# Lecture notes: an antibody Fv against Mini-ribonuclease 3

The target is Mini-ribonuclease 3 from Clostridia; the binder is an antibody Fv. Binder residues carry the prefix H: (heavy chain) or L: (light chain), and target residues are called "target". Numbering is sequential along each chain shown.

Target sequence: MINVILENLGIDKLPPEQYSPLTLAYLGDCIYELYVRSYLVKDGNENVNKLHKSATTYVCCKGQAEFFRKVESLLSEKEMSVFKRGRNTKSHVPKNSEMSDYRVATGVEALFGFLYLSGEEERICELLKHIFD

Starting design: VH: QVQLVETGGGLVQPGGSLRLSCEASEILSDNDFLTWVRQAPGKGLEWVSLIDDYGDTELSDSLKGRFTVSRDNSKNTMNLEMNSLRAGDTAVYYCARALGGEYDGMDVWGQGTTVTVSS VL: AIQLTQSPSSLSASVGDRVTITCQATHDIGSYLNWYQQKPGKAPKLLIYDASNLHTGVPSRFSGSGFGTTFTFTISSLQPEDIATYFCHQPFTGPQIFGPGTKVEIK

Co-folded model of the target and the binder:
């Protein structure tokens, strides 16, 4: 599916590693959330307010920081480099988040934006399945 | 207000080594990214290295293998270890800080310390 | 590695003149371009970050614009205290790069 989107839109102007970390995180936020939401509805209908609350526990900065700790040792040198670029971008601290969790979350999102633009569908799922370990 | 002070400059022979230190006037935080920038006499600015608050480093390609940057947050210091020094390393070395991210501008600069490599 | 050029390399202008400096990057760097002022014998001073944002305390006669590969720095009315060398800087990817500088003098 990801490769179909990339093909349909003709996304090939820049190598994925030449996108800015914030642009990568912009894309990766959607990828991460799509996986979480897909998991929460896999067993059928549920109350939308309950779905929202459940999703928030995973997609918030703290949830993404917890995810990173589970997969850190599985990342390649290249994937870790992309994560670090996102972690080191300009900090924006949401009202109820710690600075370190926010930065780690931005790194996670940059990683998945990079994997998305690289067409790495299997690698995305291989990593994101660990959200629910 | 953070102030940065560089020390350790001096005269050294080619092939020698020096260690520069940058001391911050306040406790360095999770969000302080520290940079070394040098300027040869009469020349422009040259980025040397960066160290983030996790201790991960980047160096200028031409200096890899000769220079090493490190950070000690308990002492509010950043260090630059310079080995195999050459005449081309003669410069004023500035310490600088970017607050809020590696990609921000360097908003605090030290006064610089002079390194002279001469036979 | 990304390269930066600046033009002109030097200029002389009268007090009150509009001064424009251009910085060119070899790669698309979005808005990740900073401008610094360095007066003789002094450390550099940040003027503009993220292509167009004035740093705190910087006079409004200084401005920056651009996106991608071409960036412009302007002094709308040159003052005597603006005698300095001006550098562009890309922090976008490591290794970071400074432009070669533009020396600004008063006629």
């Amino acid at each position: 599916m990801i490769n179909v989107i990339l093909e349909n839109l003709g996304i090939d102007k820049l190598p994925p590693e030449q996108y800015s970390p914030l642009t990568l995180a912009y894309l990766g936020d959607c990828i991460y959330e799509l996986y979480v939401r897909s998991y929460l509805v896999k067993d059928g209908n549920e109350n939308v307010n309950k779905l929202h609350k459940s999703a928030t526990t995973y997609v918030c900065c703290k949830g993404q920081a917890e995810f990173f700790r589970k997969v850190e040792s599985l990342l390649s040198e290249k994937e870790m480099s992309v994560f670090k670029r996102g972690r080191n971008t300009k900090s924006h601290v949401p009202k109820n988040s710690e600075m370190s969790d926010y930065r780690v979350a931005t790194g996670v999102e940059a990683l998945f934006g990079f994997l998305y633009l690289s067409g790495e569908e299997e690698r995305i799922c291989e990593l994101l399945k660990h959200i629910f370990d | 207000q953070v102030q940065l002070v560089e020390t350790g400059g001096g005269l050294v022979q080619p092939g020698g080594s020096l260690r520069l230190s940058c001391e911050a006037s306040e406790i360095l935080s999770d969000n302080d990214f520290l940079t070394w920038v040098r300027q040869a006499p009469g020349k422009g600015l040259e980025w040397v290295s960066l160290i983030d608050d996790y201790g991960d480093t980047e160096l200028s390609d031409s200096l890899k293998g000769r220079f090493t940057v490190s950070r000690d947050n308990s002492k509010n210091t950043m260090n630059l270890e310079m080995n195999s020094l050459r005449a081309g390393d003669t410069a004023v070395y500035y310490c600088a800080r970017a607050l809020g991210g590696e990609y921000d501008g360097m908003d605090v600069w030290g006064q610089g310390t002079t390194v002279t490599v001469s036979s | 590695a990304i390269q930066l050029t600046q033009s002109p390399s030097s200029l002389s202008a009268s007090v009150g003149d509009r001064v424009t400096i251009t910085c060119q990057a070899t790669h698309d760097i979005g808005s990740y371009l900073n401008w610094y002022q360095q007066k003789p014998g002094k450390a550099p001073k940040l003027l503009i970050y993220d292509a167009s944002n004035l740093h705190t305390g910087v006079p409004s006669r200084f401005s920056g614009s651009g996106f991608g590969t071409t960036f412009t720095f302007t002094i709308s009315s040159l003052q005597p205290e603006d005698i300095a060398t001006y550098f562009c800087h890309q922090p976008f990817t490591g290794p970071q790069i400074f432009g070669p500088g533009t020396k600004v003098e008063i006629k």

Every structure and every binding outcome below is computed by a model; none has been measured.

## CDR-H2, CDR-H3 and CDR-L3

The first mutant carries H:Tyr54Asp, in CDR-H2. It is expected to reduce affinity strongly, so the parent sequence stays as it was. In the parent, H:Tyr54 lies against target Arg87 and Arg103. The model does not place the new Asp with confidence. Asp has a charge that should attract arginine, but it is much smaller than Tyr and has no aromatic ring; losing that broad surface is a plausible reason for the drop.

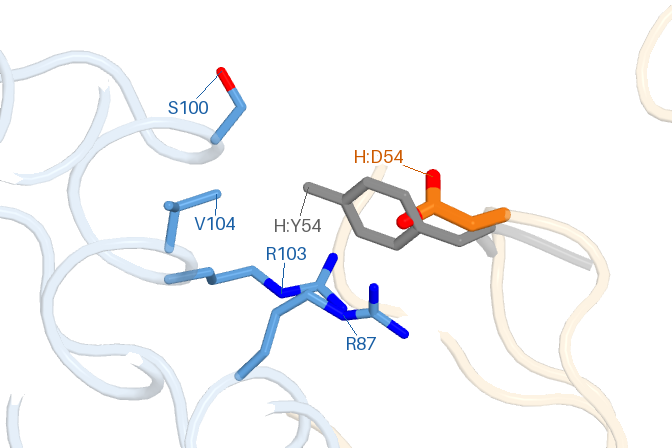
H:Tyr54Asp laid onto the earlier design's pose, with the old side chain in gray, the new one in orange and target residues, including Arg87 and Arg103, in blue. Only one of the repeated predictions is pictured each time, with dashes for its possible hydrogen bonds; the discussion ignores those that don't recur across predictions.

The next mutant combines H:Gly101Asp, in CDR-H3, with L:Phe92Tyr, in CDR-L3. Predicted affinity is far lower, and neither change is kept. Before the changes, H:Gly101 only grazes target Asn88 and Lys90, while L:Phe92 rests on target Ser20. Neither new side chain has a reliable predicted position. The contacts therefore cannot say which change does the harm, or whether both do.

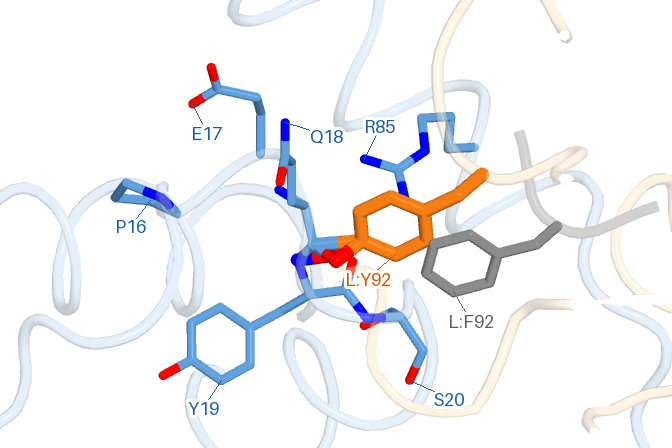
Close-up of L:Phe92Tyr with nearby target residues, including Ser20 and Arg85.

H:Glu102His + L:Phe92Asn again pairs CDR-H3 with CDR-L3. The predicted effect is negative, and the parent sequence is retained. H:Glu102 starts with two links to target Asn88: a backbone-to-backbone hydrogen bond and a further hydrogen bond. L:Phe92 covers target Ser20. The model gives no dependable placement for His or Asn. One change removes an acidic group and the other a large nonpolar one, and either loss could contribute.

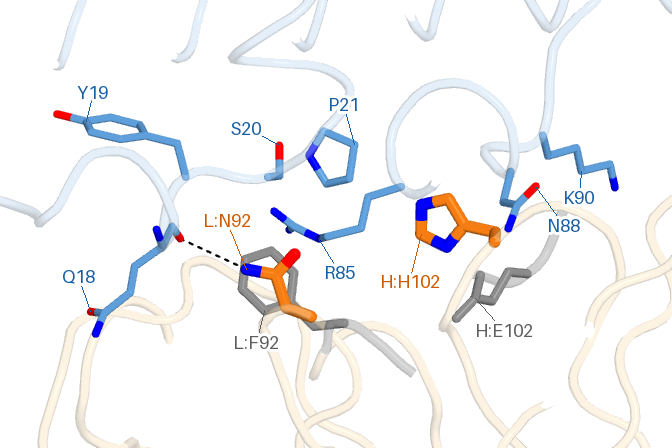
Close-up of H:Glu102His and L:Phe92Asn, with target residues including Ser20, Arg85 and Asn88.

H:Asp52Tyr is a single change in CDR-H2. It is expected to reduce affinity by a large margin and is not carried forward. In the parent, H:Asp52 forms a salt bridge with target Arg87, and it both hydrogen-bonds to and touches target Asn88. The position of the new Tyr is uncertain. The likely cost is charge: Tyr is bulky and aromatic, but it cannot replace the acid that pairs with Arg87.

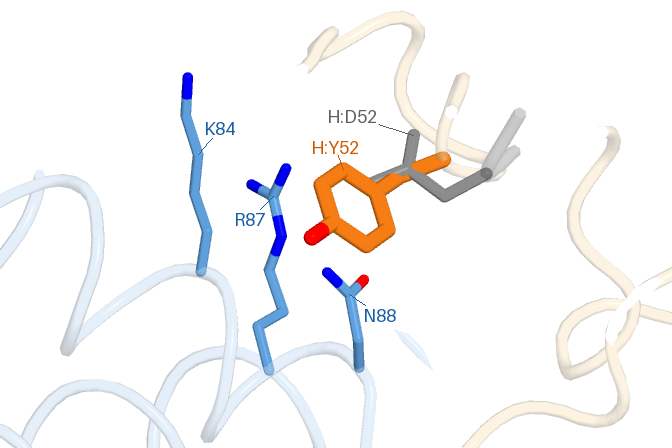
Close-up of H:Asp52Tyr with target Lys84, Arg87 and Asn88.

## CDR-L3 and its neighbor CDR-L1

L:Gly94Ser is a small change in CDR-L3. Predicted affinity is higher, and the mutant becomes the new parent sequence, with L:Ser94 in place. Neither Gly nor Ser at this position has a lasting contact with the target. The differences lie elsewhere: H:Asn31 gains a hydrogen bond to target Arg103, and the backbone of L:Phe92 gains one to target Arg85, while H:Asp52 no longer rests against target Asn88, though its polar links remain. These shifts accompany the gain, but the contacts do not show how Ser94 would cause them.

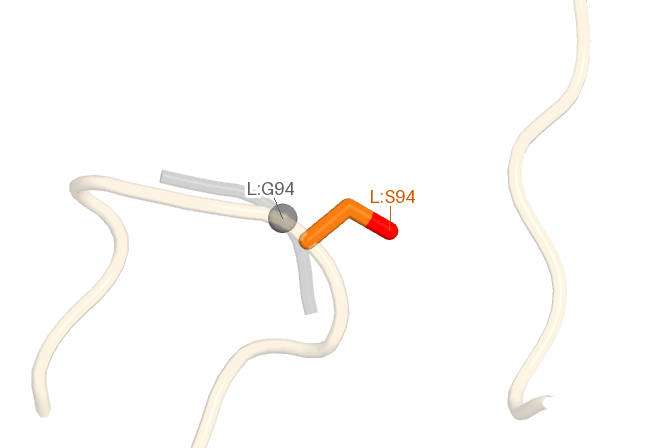
Close-up of L:Gly94Ser, where no target residue is close enough to be drawn.

L:Phe92Glu puts an acid in CDR-L3. The predicted effect is strongly negative, and the parent sequence does not change. L:Phe92 now has two roles, covering target Ser20 with its side chain and hydrogen-bonding to target Arg85 through its backbone. Glu is not placed confidently. A nearby arginine might seem to invite an acid, yet the prediction suggests that losing the nonpolar ring matters more.

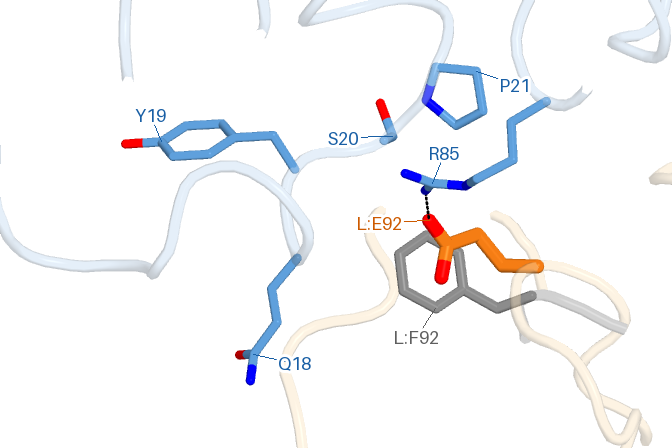
Close-up of L:Phe92Glu with target residues including Ser20, Pro21 and Arg85.

L:Tyr32Ala + L:Phe92Arg alters CDR-L1 and CDR-L3 together. Predicted affinity is much lower, and the parent sequence is kept. L:Tyr32 rests on target Ser20 beforehand; Ala32 has no stable contact. Arg92 still covers Ser20, but it sits close to target Arg85, and the backbone hydrogen bond there is gone. Further away, H:Glu102 gives up both links to target Asn88 and bonds to Ser20 instead, H:Tyr103 leaves target Pro21, H:Gly101 forms a backbone-to-backbone hydrogen bond with Asn88, and H:Asp52 touches Asn88 again. Repulsion between two positive charges probably contributes, though the share due to Ala32 is unknown.

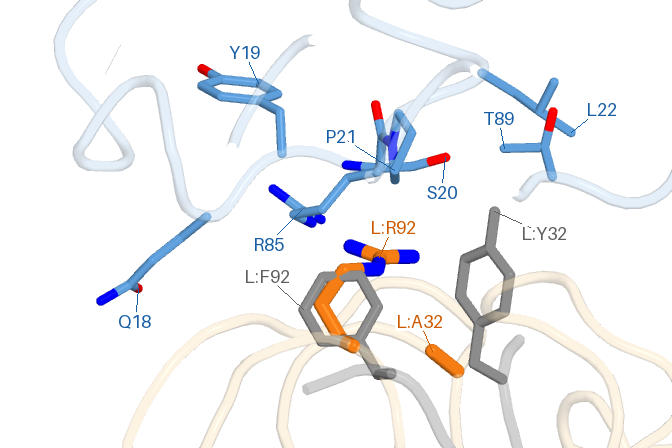
Close-up of L:Tyr32Ala and L:Phe92Arg with target residues including Ser20, Pro21 and Arg85.

## CDR-H2 and CDR-H3

H:Asp56Trp exchanges a small acid in CDR-H2 for a large aromatic residue. It is expected to reduce affinity greatly, and it is dropped. H:Asp56 forms salt bridges with target Lys84 and Arg87 and also lies against Lys84. Trp has no trustworthy position in the model. The simplest inference is that an uncharged side chain cannot satisfy these two basic residues as an acid does.

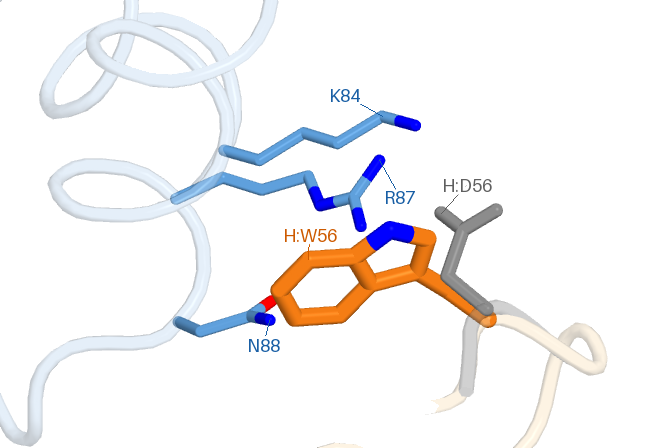
H:Asp56Trp laid onto the earlier design's pose, with target Lys84, Arg87 and Asn88.

H:Tyr54Pro returns to the CDR-H2 tyrosine. Predicted affinity falls a long way, and the parent sequence stands. The parent Tyr covers target Arg87 and Arg103; Pro cannot be placed reliably. Like Asp at this position, Pro is smaller and lacks an aromatic ring, so a loss of covering surface is again a reasonable explanation.

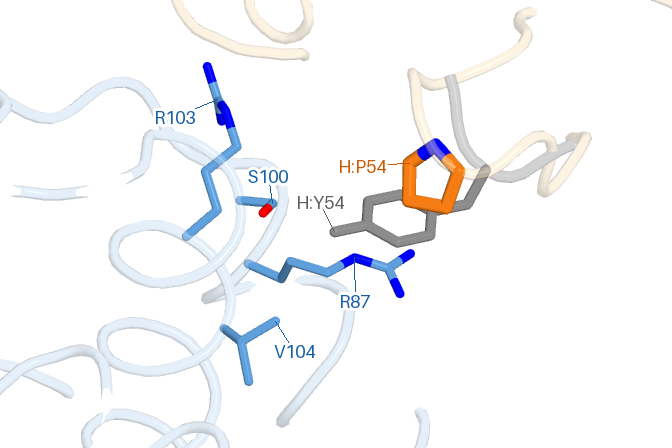
Close-up of H:Tyr54Pro with target residues including Arg87 and Arg103.

H:Tyr54Phe + H:Glu102Pro joins CDR-H2 to CDR-H3. The predicted effect is negative, and neither change is adopted. Phe54 keeps the contacts with target Arg87 and Arg103. Pro102, however, has only a slight touch on target Asn88 where Glu had two hydrogen-bonding links, and a new salt bridge from H:Asp104 to target Lys90 does not make up the difference. The contacts point toward the loss of the polar Glu, but this mutant does not isolate it.

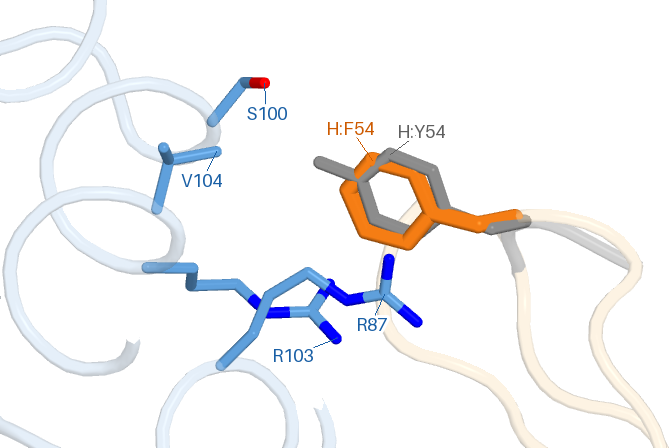
Close-up of H:Tyr54Phe with target residues including Arg87 and Arg103.

H:Tyr103Asp is a single change in CDR-H3. Predicted affinity is lower, and the parent keeps its Tyr. H:Tyr103 spans target Pro21, Arg85, Asn88 and Thr89, and its side chain hydrogen-bonds to the backbone of Arg85. Asp103 instead hydrogen-bonds to Thr89 and to the backbone of Lys90, and rests against Lys90. H:Asn31 now touches target Arg103, but H:Glu102 loses both links to Asn88. Asp makes polar contacts of its own, yet it is probably too small to replace the broad aromatic surface.

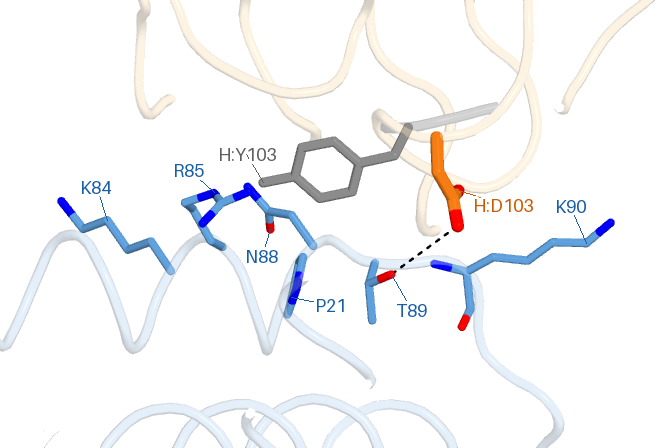
Close-up of H:Tyr103Asp with target residues including Pro21, Arg85, Thr89 and Lys90.

H:Asp52Thr + H:Asp53Trp changes two neighboring acids in CDR-H2. It is expected to reduce affinity severely, and the parent sequence remains. H:Asp52 pairs with target Arg87 and hydrogen-bonds to target Asn88; H:Asp53 forms a salt bridge with target Arg103. Neither replacement is positioned with confidence. Two negative charges facing arginines disappear at once, which may explain the drop, but the cost of each cannot be separated.

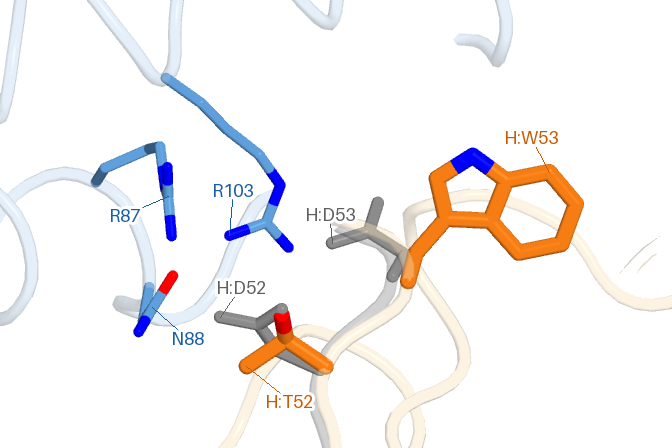
Close-up of H:Asp52Thr and H:Asp53Trp with target Arg87, Asn88 and Arg103.

## CDR-L1, CDR-L3 and CDR-H1

L:Tyr32Leu + L:Phe92Leu places two leucines in the light-chain loops. Predicted affinity is about the same, so the parent sequence is retained. Leu32 has only a marginal contact with target Ser20, weaker than that of Tyr. Leu92 preserves both the cover over Ser20 and the backbone hydrogen bond to target Arg85. Since Leu is nonpolar like Phe, it may suit position 92 well enough.

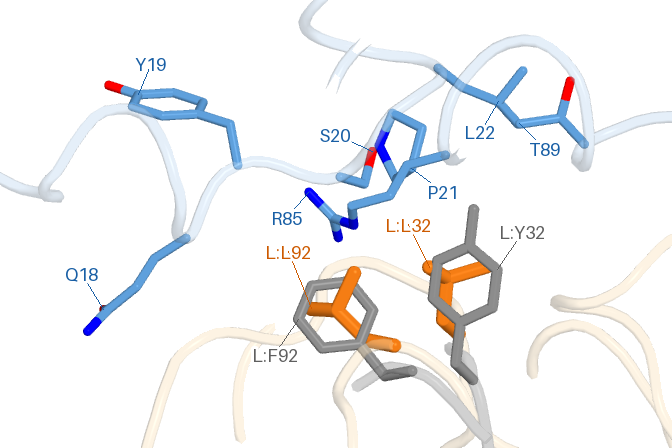
Close-up of L:Tyr32Leu and L:Phe92Leu with target residues including Ser20, Pro21 and Arg85.

H:Phe33His is a change in CDR-H1. The predicted effect is negative, and Phe stays. Both side chains rest on target Asn88, so the direct contact hardly separates them. H:Asn31 even gains a hydrogen bond to the backbone of target Thr89 and a contact with target Arg103, but H:Glu102 loses its second hydrogen bond to Asn88. His is more polar than Phe, which may make it a poorer fit here.

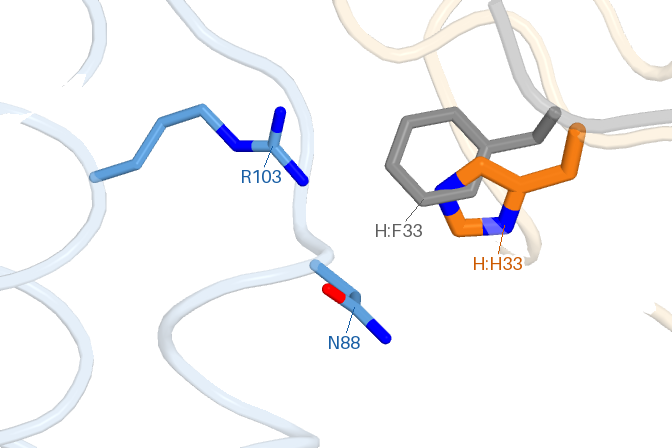
Close-up of H:Phe33His with target Asn88 and Arg103.

H:Tyr54Phe + L:Tyr32Phe removes one hydroxyl from each chain. Predicted affinity is far lower, and the parent sequence is unchanged. The parent tyrosines touch target Arg87 and Arg103 on the heavy side and Ser20 on the light side. Neither Phe is placed reliably this time. The known contacts do not involve the hydroxyls, so they leave the size of this drop unexplained.

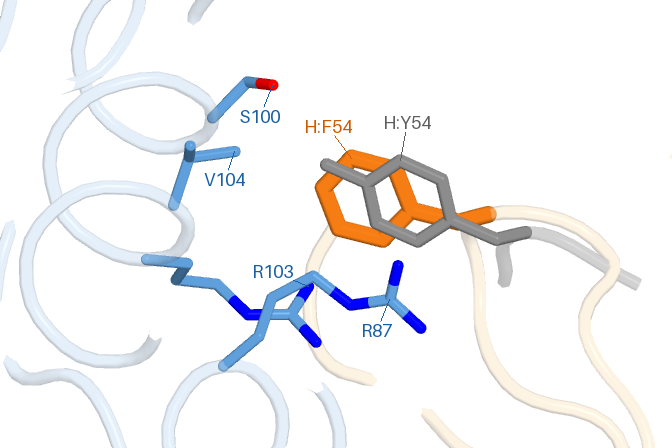
Close-up of H:Tyr54Phe with target residues including Arg87 and Arg103.

H:Ser29Phe + L:Gly30Ser alters CDR-H1 and CDR-L1. It is expected to enhance affinity, and both changes enter the parent sequence. Phe29 has no lasting target contact, just like the Ser before it, and Ser30 merely brushes target Ser20. Nearby, H:Asn31 exchanges its hydrogen bond to target Arg103 for a contact with target His92, and L:Tyr32 reaches target Pro21. The contacts do not reveal which change helps, or why.

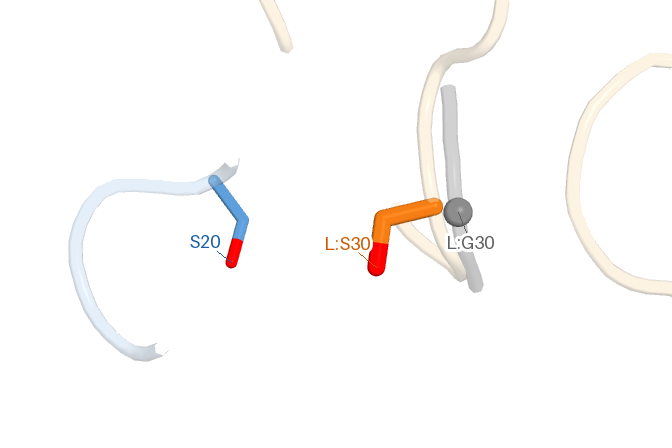
Close-up of L:Gly30Ser with target Ser20.

## The final complex

The last parent sequence is the overall best. It differs from the starting design by L:Gly94Ser, H:Ser29Phe and L:Gly30Ser, and its predicted affinity is much higher than the start's. The model is moderately confident of its interface.

Final design: VH: QVQLVETGGGLVQPGGSLRLSCEASEILFDNDFLTWVRQAPGKGLEWVSLIDDYGDTELSDSLKGRFTVSRDNSKNTMNLEMNSLRAGDTAVYYCARALGGEYDGMDVWGQGTTVTVSS VL: AIQLTQSPSSLSASVGDRVTITCQATHDISSYLNWYQQKPGKAPKLLIYDASNLHTGVPSRFSGSGFGTTFTFTISSLQPEDIATYFCHQPFTSPQIFGPGTKVEIK

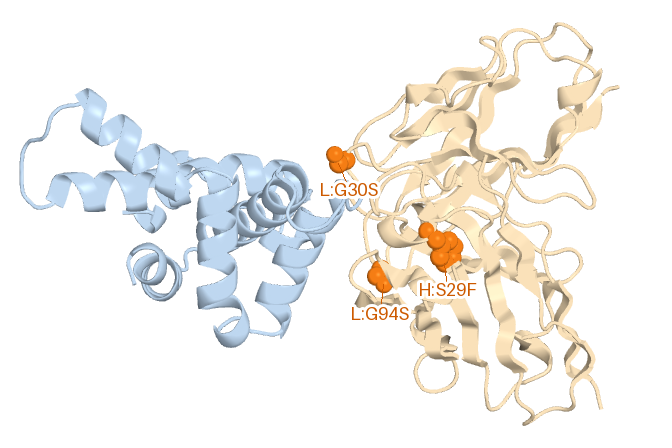
The whole final complex, with the target in pale blue, the binder in pale orange and the side chains that differ from the start as orange spheres.

## What this target wants from a binder

The predictions favor acids in CDR-H2 facing the target's basic patch. H:Asp52 pairs with Arg87, H:Asp53 with Arg103, and H:Asp56 with Lys84 and Arg87. Uncharged replacements at 52 and 56 are best avoided; position 53 is tested only alongside 52, so its own weight is less certain.

Between these acids, position H:54 favors a large aromatic residue over Arg87 and Arg103. Asp and Pro both fare very poorly. Phe can keep the contacts, but it appears only in combinations that lower predicted affinity, so Tyr is the safer choice.

In CDR-H3, a broad aromatic Tyr at H:103 is favored over Asp. Glu at H:102 looks valuable for its links to Asn88, although both of its replacements are tested beside a second change. In CDR-H1, Phe is favored over His at H:33.

On the light chain, position L:92 seems to want a nonpolar side chain over Ser20. Glu is strongly disfavored, and Arg risks repulsion from Arg85, though it is tested only with a second change. Leu appears tolerable when paired with Leu at L:32. The preference at L:32 itself remains unclear, because it never changes alone.

Finally, the improvements come from residues with little or no direct contact: L:Ser94, and the pair H:Phe29 and L:Ser30. The predictions favor keeping the charged and aromatic core intact and exploring small changes around its edge.